# Notebook: a nanobody against the protease Prp

Target, ribosomal processing cysteine protease Prp from Blautia: MTSITLQPDKIVFDGHAGKPEVCHGLSAISQMAAGYLAEKKDSRLNIQSGHLEISDLPGDFWGTDLGQAMVMALCDIADQYPEYVKIRR

Starting nanobody, numbered sequentially like the target: EVQLVESGGGLVQAGESLRLSCAASGSISDFKLIGWYRQPPGKQREGVAAIVLGTIISYAESVKGRFAISKANAKNTVYLQMNSLRPEDTAVYYCKVMYRRNTYWGQGTQVTVSS

Structure prediction before any mutation:
Amino acid sequence: MTSITLQPDKIVFDGHAGKPEVCHGLSAISQMAAGYLAEKKDSRLNIQSGHLEISDLPGDFWGTDLGQAMVMALCDIADQYPEYVKIRR
Amino acid sequence: EVQLVESGGGLVQAGESLRLSCAASGSISDFKLIGWYRQPPGKQREGVAAIVLGTIISYAESVKGRFAISKANAKNTVYLQMNSLRPEDTAVYYCKVMYRRNTYWGQGTQVTVSS
């Protein structure tokens, strides 16, 4: 199971989903967000096996098109695969 | 289908306050995002404030400390308290929600701040 934590200042993906298509979907979404935020150089990345943390998010991040698209996509995956993905806030 | 109706706009002088309301036809506790956007004259629509997943609050830097977003779940209404208004805050203000896989917008309410 992957646990996804969404907070005003950070995003955490923790654990492996245990289903390849779910892992690939989560990885695509997380890498897109991490790549965008790394280009802005406002956020900090901590990447370890089974753990991705993006911290120091911009204060307006969740109101941006990227932040909103990510929430929708993550919620869609969690709704479709509740045994493999959980969103915490 | 979600319908949104904004109200509370008007003409005020710089330094004054306004409170915008957005009445929703559905239960706002079920919305993935509830937010306020504005379109200044001749410019693109921009984000102002949002509540994401019921608990995560985000503000544009230009309004942080002056504006406050809130919600009343029992009234299915979202509010934007706008304090210390400036002429640059002049815009049409829109309410936006994300519910399931859809995005819904209100028709907008005009806010005009004179110097």

The changes in binding reported here are predicted rather than measured, and the structures behind them are computed too.

## Around the target's Gly59 and Met72

Trial 1 made two substitutions, Tyr59→Ile in CDR2 and Thr103→Gly in CDR3. Tyr59 had only skimmed the target's Gly59 and Asp60, and Thr103 had grazed its Met72. The pair is predicted to be beneficial. In the model, Ile59 formed a backbone-to-backbone hydrogen bond with the target's Gly59, while Gly103 had no steady contact. The new backbone pairing may have helped, but the two substitutions were not separated. Both were carried forward into the parent.

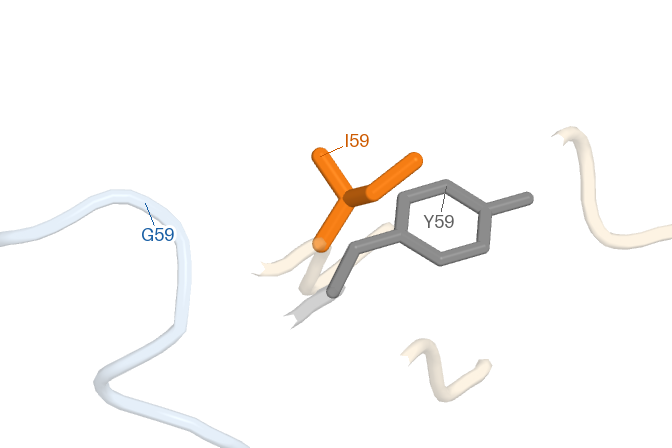
Close-up of Tyr59→Ile, with the old side chain in gray, the new one in orange and the target's Gly59 in blue. Throughout, dashed lines are the polar contacts of just the one model drawn; the text follows the consensus of the predictions, so the two can differ.

Trial 2 combined Leu33→Met in CDR1 with Ile59→Tyr, a return to the starting residue. Leu33 lay against the target's Gln68, and Ile59 held the backbone bond to Gly59. Together they are predicted to be neutral, so the parent stayed as it was. Met33 still covered Gln68, and Tyr59 kept the backbone pairing, now reaching Asp60 as well, though nearby Ser58 lost some of its contacts. Leucine and methionine are both hydrophobic and similar in size, which probably explains why so little changed at position 33.

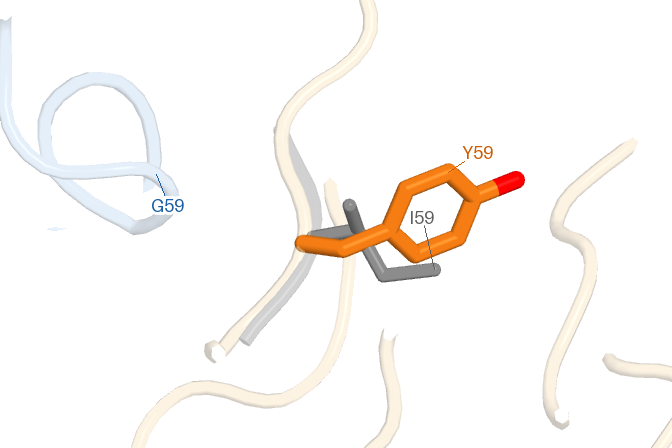
Close-up of Ile59→Tyr beside the target's Gly59.

Trial 3 tested one substitution, Met98→Leu in CDR3. Met98 rested on the target's Met72. On its own, the change to leucine is predicted to be beneficial, and Leu98 joined the parent. It touched both Met72 and Gln68. Leucine is less flexible than methionine, so it may lose less freedom when it is held in the interface.

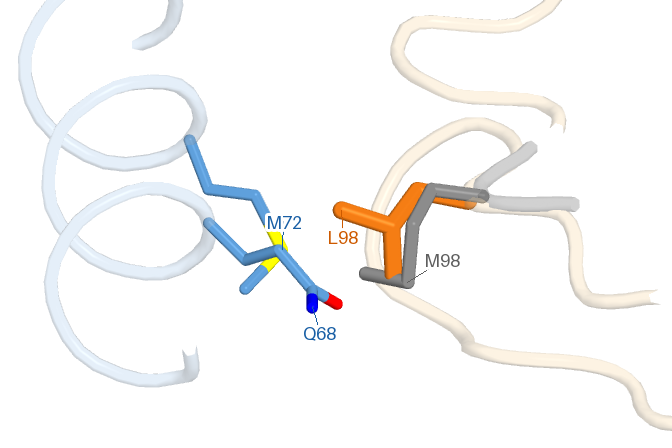
Close-up of Met98→Leu with the target's Gln68 and Met72.

## Around the target's Trp62 and Gln68

Trial 4 joined Leu33→Met/Ile56→Val/Ile59→Tyr. Leu33 covered Gln68, Ile56 in CDR2 sat among the target's Leu6, Pro8 and Trp62, and Ile59 paired through its backbone with Gly59 and Asp60. The prediction was again neutral, and the parent was kept. Val56 held all of its predecessor's contacts and added Gln7, while the other two positions kept theirs. Valine is only slightly smaller than isoleucine and just as greasy, so a small effect is unsurprising.

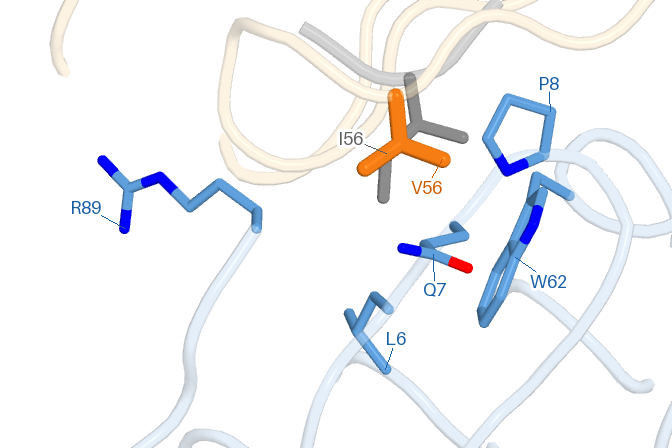
Close-up of Ile56→Val with the target's Leu6, Gln7, Pro8, Trp62 and Arg89.

Trial 5 paired Ile59→Tyr with Asn102→Arg in CDR3. Ile59 had its backbone bonds to Gly59 and Asp60; Asn102 had no steady contact with the target. This pair is predicted to be deleterious, and the parent did not change. Tyr59 kept the bond to Gly59 but not the one to Asp60, and Arg102 found no steady partner. Tyr59 had been tolerated in two earlier combinations, so suspicion falls on the unpaired charge of Arg102, though the trial does not prove it.

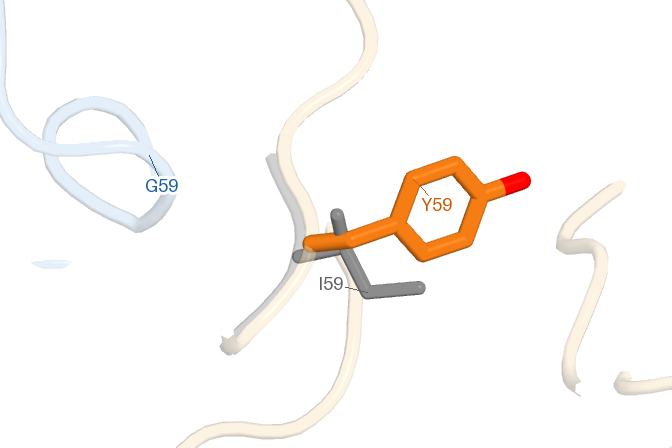
Close-up of Ile59→Tyr beside the target's Gly59.

Trial 6 brought together Ile56→Leu/Leu98→Phe/Arg101→Lys. Ile56 touched Leu6, Pro8 and Trp62, Leu98 covered Gln68 and Met72, and Arg101 in CDR3 formed a salt bridge with the target's Asp76. The trio is predicted to be strongly deleterious and was dropped. Leu56 kept its neighbors and gained Gln7, but Phe98 no longer reached Gln68, and Lys101 merely grazed Asp76. The weakened contact with Asp76 is a plausible contributor; the blame cannot be divided further.

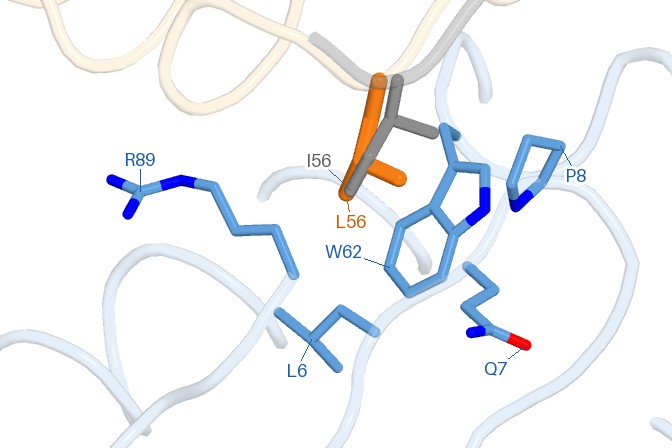
Close-up of Ile56→Leu with the target's Leu6, Gln7, Pro8, Trp62 and Arg89.

Trial 7 made the substitutions Leu33→Phe/Ile59→Tyr/Asn102→Arg. As before, Leu33 lay on Gln68, Ile59 paired with Gly59 and Asp60, and Asn102 was idle. The parent survived this trial too, since the set is predicted to be deleterious. Phe33 touched Gly63 as well as Gln68, yet Tyr59 lost its backbone pairing, Ser58 lost its contacts with Asp60, and Arg102 again had no steady partner. The last two substitutions had already done poorly together, so the larger aromatic ring at position 33 at least brought no visible rescue.

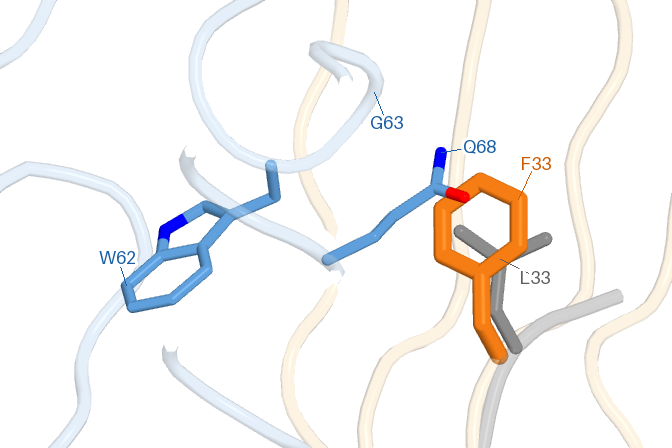
Close-up of Leu33→Phe with the target's Trp62, Gly63 and Gln68.

Trial 8 changed three hydrophobic positions, Leu33→Trp/Val52→Ser/Leu98→Phe. Leu33 covered Gln68, Val52 in CDR2 lay against Trp62, and Leu98 touched Gln68 and Met72. The combination is predicted to be strongly deleterious, leaving the parent in place. The model no longer placed the binder reliably, so there are no new contacts to interpret. Two bulkier rings and a polar serine in place of a greasy valine may all have disturbed the fit.

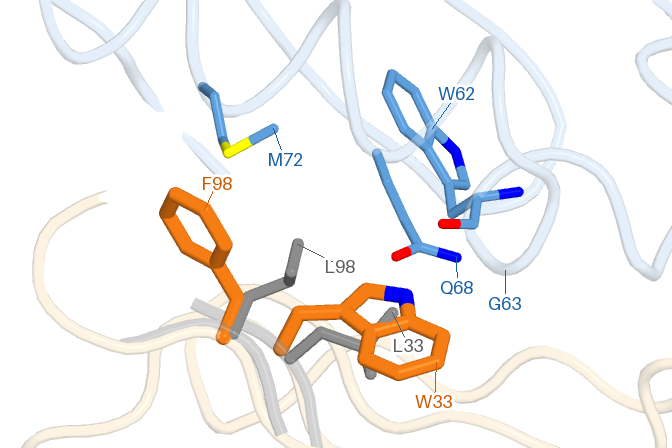
Close-up of Leu33→Trp and Leu98→Phe, the variant laid onto the earlier design's pose, with the target's Trp62, Gly63, Gln68 and Met72.

## Around the target's Asp60, Val71 and Arg89

Trial 9 altered three neighbors in CDR2, Thr55→Leu/Ser58→Gly/Ile59→Arg. Thr55 skimmed the target's Arg89. The side chain of Ser58 hydrogen-bonded to the backbone of Asp60 and Gly63 and also touched Trp62, while Ile59 paired with Gly59 and Asp60. A strongly deleterious effect is predicted, and none of the three was kept. Leu55 now rested on Arg89 and Arg59 kept the bond to Gly59, but Gly58 only grazed the target. Glycine has no side chain with which to replace serine's hydrogen bonds, a likely part of the loss.

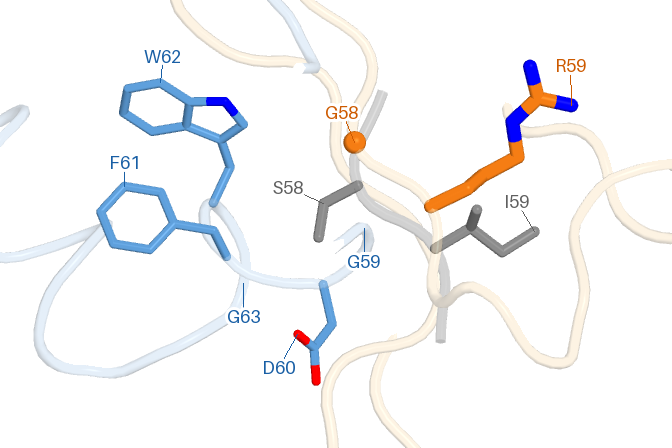
Close-up of Ser58→Gly and Ile59→Arg with the target's Gly59, Asp60, Phe61, Trp62 and Gly63.

Trial 10 tried Leu53→Trp/Lys96→Asn/Arg100→Ile. Leu53 in CDR2 touched the target's Val71 and Arg89 and gave Arg89 a backbone hydrogen bond. In CDR3, Lys96 hydrogen-bonded to Gln68 and Arg100 skimmed Met72. The parent was retained, because the set is predicted to be strongly deleterious. No dependable placement was modelled. Tryptophan is much bulkier than leucine, and asparagine is shorter than lysine; either could matter, but the trial does not separate them.

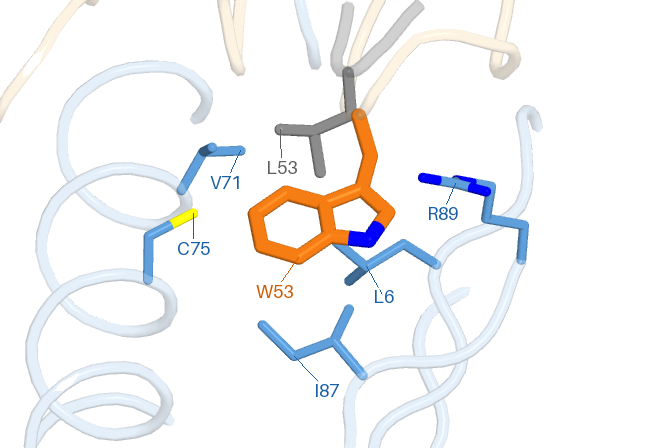
Close-up of Leu53→Trp with the target's Leu6, Val71, Cys75, Ile87 and Arg89.

Trial 11 combined Ser58→Tyr/Leu98→Ser/Arg101→Lys. Ser58 held the backbone of Asp60 and Gly63, Leu98 covered Gln68 and Met72, and Arg101 bridged to Asp76. Strongly deleterious is the prediction here as well, and the parent stood. The binder's position was again uncertain in the model. Replacing leucine with small, polar serine would remove hydrophobic contact with Met72, but the other two changes may be equally responsible.

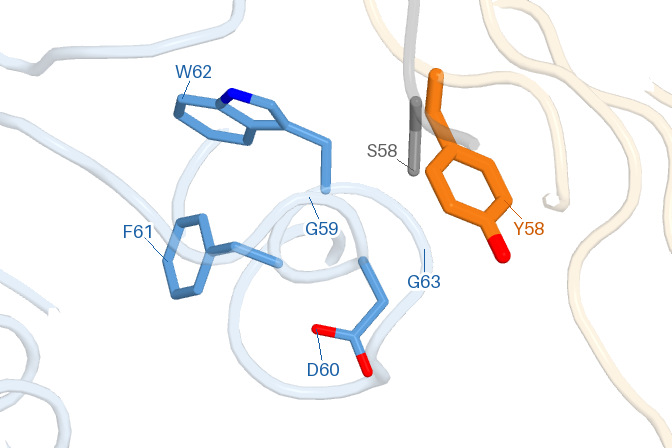
Close-up of Ser58→Tyr with the target's Gly59, Asp60, Phe61, Trp62 and Gly63.

## Around the target's Asp76 and the CDR2 contacts

Trial 12 made the substitutions Ile56→Val/Arg100→Gly/Arg101→His. Ile56 touched Leu6, Pro8 and Trp62, Arg100 skimmed Met72, and Arg101 held its salt bridge to Asp76. This trio is predicted to be beneficial, and all three entered the parent. Val56 now also reached Gln7 and Arg89, Gly100 still grazed Met72, and His101 both hydrogen-bonded to Asp76 and lay against it. Histidine can keep a polar link to an acid with a shorter side chain than arginine's, which may have helped, though the gain belongs to the trio.

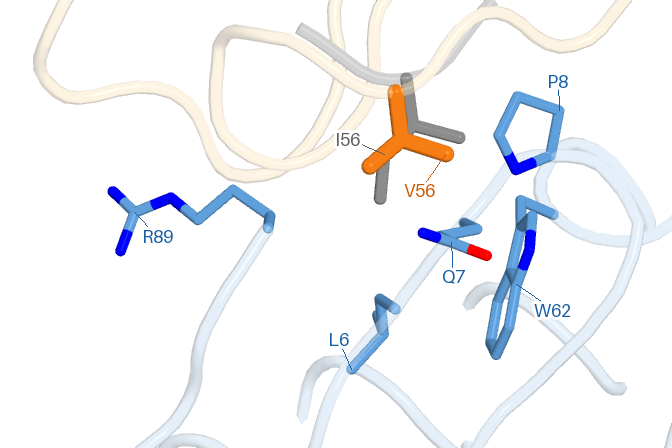
Close-up of Ile56→Val with the target's Leu6, Gln7, Pro8, Trp62 and Arg89.

Trial 13 tested Leu53→Phe/Ile59→Arg/Lys96→Ser. Leu53 contacted Val71 and Arg89, Ile59 paired with Gly59 and Asp60, and Lys96 hydrogen-bonded to Gln68. The set is predicted to be strongly deleterious, so the parent remained. The model gave no trustworthy pose. Serine is too short to stand in easily for lysine at Gln68, but its share of the harm is unknown.

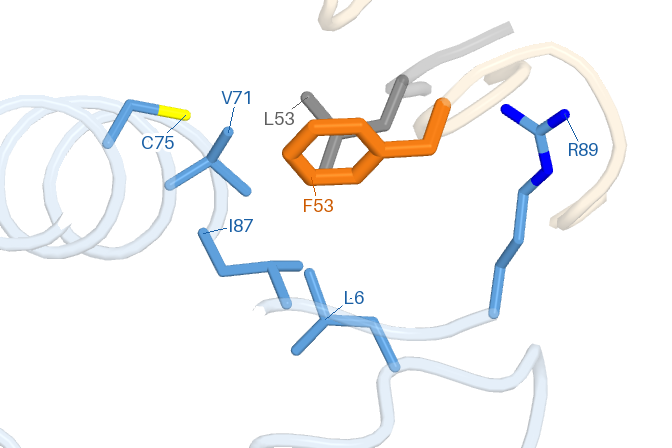
Close-up of Leu53→Phe with the target's Leu6, Val71, Cys75, Ile87 and Arg89.

Trial 14 was a single substitution, Val56→Tyr. Val56 nestled among Leu6, Gln7, Pro8, Trp62 and Arg89. Alone, the tyrosine is predicted to be strongly deleterious, and Val56 was kept. The modelled placement became unreliable. Tyrosine is far larger than valine, and a site already crowded with five target residues probably has no room for it.

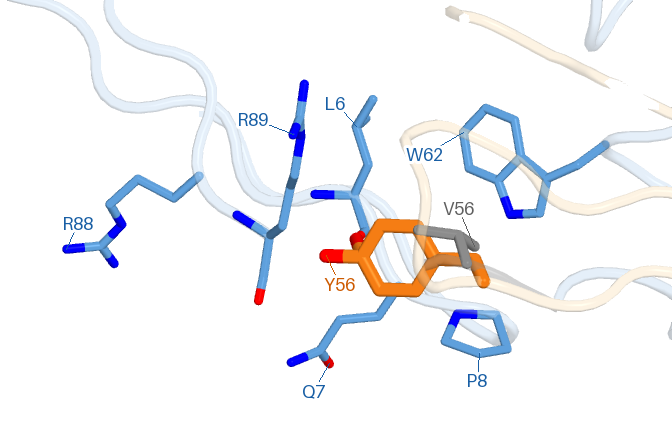
Close-up of Val56→Tyr with the target's Leu6, Gln7, Pro8, Trp62, Arg88 and Arg89.

Trial 15 isolated Ser58→Gly. Ser58 bonded to the backbone of Asp60 and Gly63 and touched Trp62. The prediction for this one change is strongly deleterious, and the parent kept its serine. Gly58 merely grazed the target's Gly59, although Tyr37 in the framework gained contact with Gly63. The missing hydroxyl, and the hydrogen bonds it made, likely account for much of the loss.

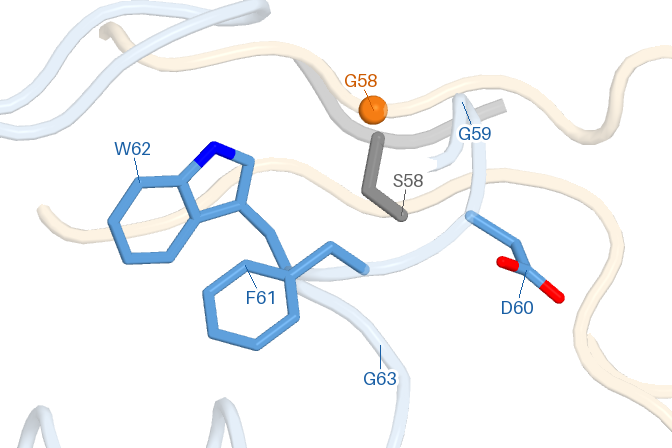
Close-up of Ser58→Gly with the target's Gly59, Asp60, Phe61, Trp62 and Gly63.

Trial 16 paired Ile59→His with His101→Ala. Ile59 held its backbone bonds to Gly59 and Asp60, and His101 bonded to and rested on Asp76. The two are predicted to be strongly deleterious together, and neither was adopted. His59 kept only the Gly59 bond, while Ala101 lost Asp76 and just grazed Met72. Alanine cannot hydrogen-bond through its side chain, so the lost link to Asp76 is a reasonable suspect.

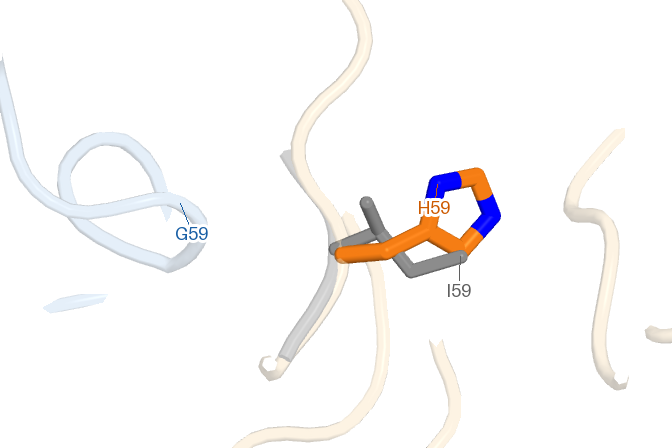
Close-up of Ile59→His beside the target's Gly59.

## The best design

The parent left standing was the one from trial 12, predicted to bind far better than the start. It carries Ile56→Val, Tyr59→Ile, Met98→Leu, Arg100→Gly, Arg101→His and Thr103→Gly.

Best design: EVQLVESGGGLVQAGESLRLSCAASGSISDFKLIGWYRQPPGKQREGVAAIVLGTVISIAESVKGRFAISKANAKNTVYLQMNSLRPEDTAVYYCKVLYGHNGYWGQGTQVTVSS

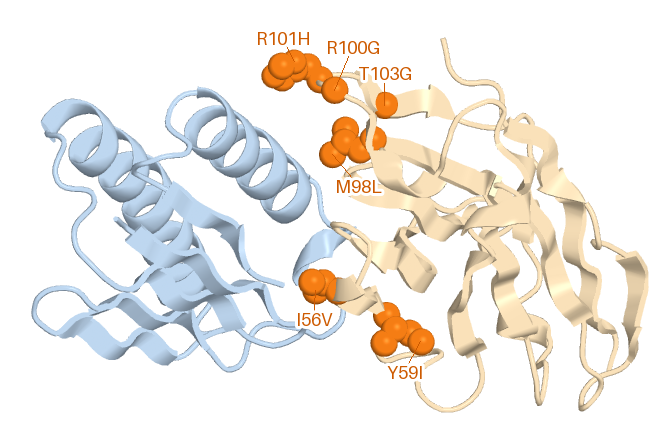
The whole final complex, with the target in pale blue, the binder in pale orange and the side chains that differ from the start as orange spheres.

## What this target wants from a binder

The clearest lessons come from substitutions made alone. The predictions favor serine at position 58, whose small hydroxyl side chain reaches the backbone of the target's Asp60 and Gly63; glycine there was costly. At position 56 they favor a compact hydrophobic residue such as valine against Leu6, Pro8 and Trp62, and warn against tyrosine. At position 98 they prefer leucine to methionine over Gln68 and Met72.

Other advice is more tentative, because the evidence comes from combinations. Position 101 seems to want a polar partner for Asp76, either histidine or arginine; sets with lysine or alanine there fared badly. Leucine or methionine suits position 33. Keeping Leu53 against Val71 and Arg89, Val52 against Trp62 and Lys96 on Gln68 looks prudent, since every set that changed them failed. Position 59 works mainly through its backbone and accepted isoleucine or tyrosine, while sets with arginine or histidine did poorly. An arginine at position 102, where it finds no partner, is best avoided.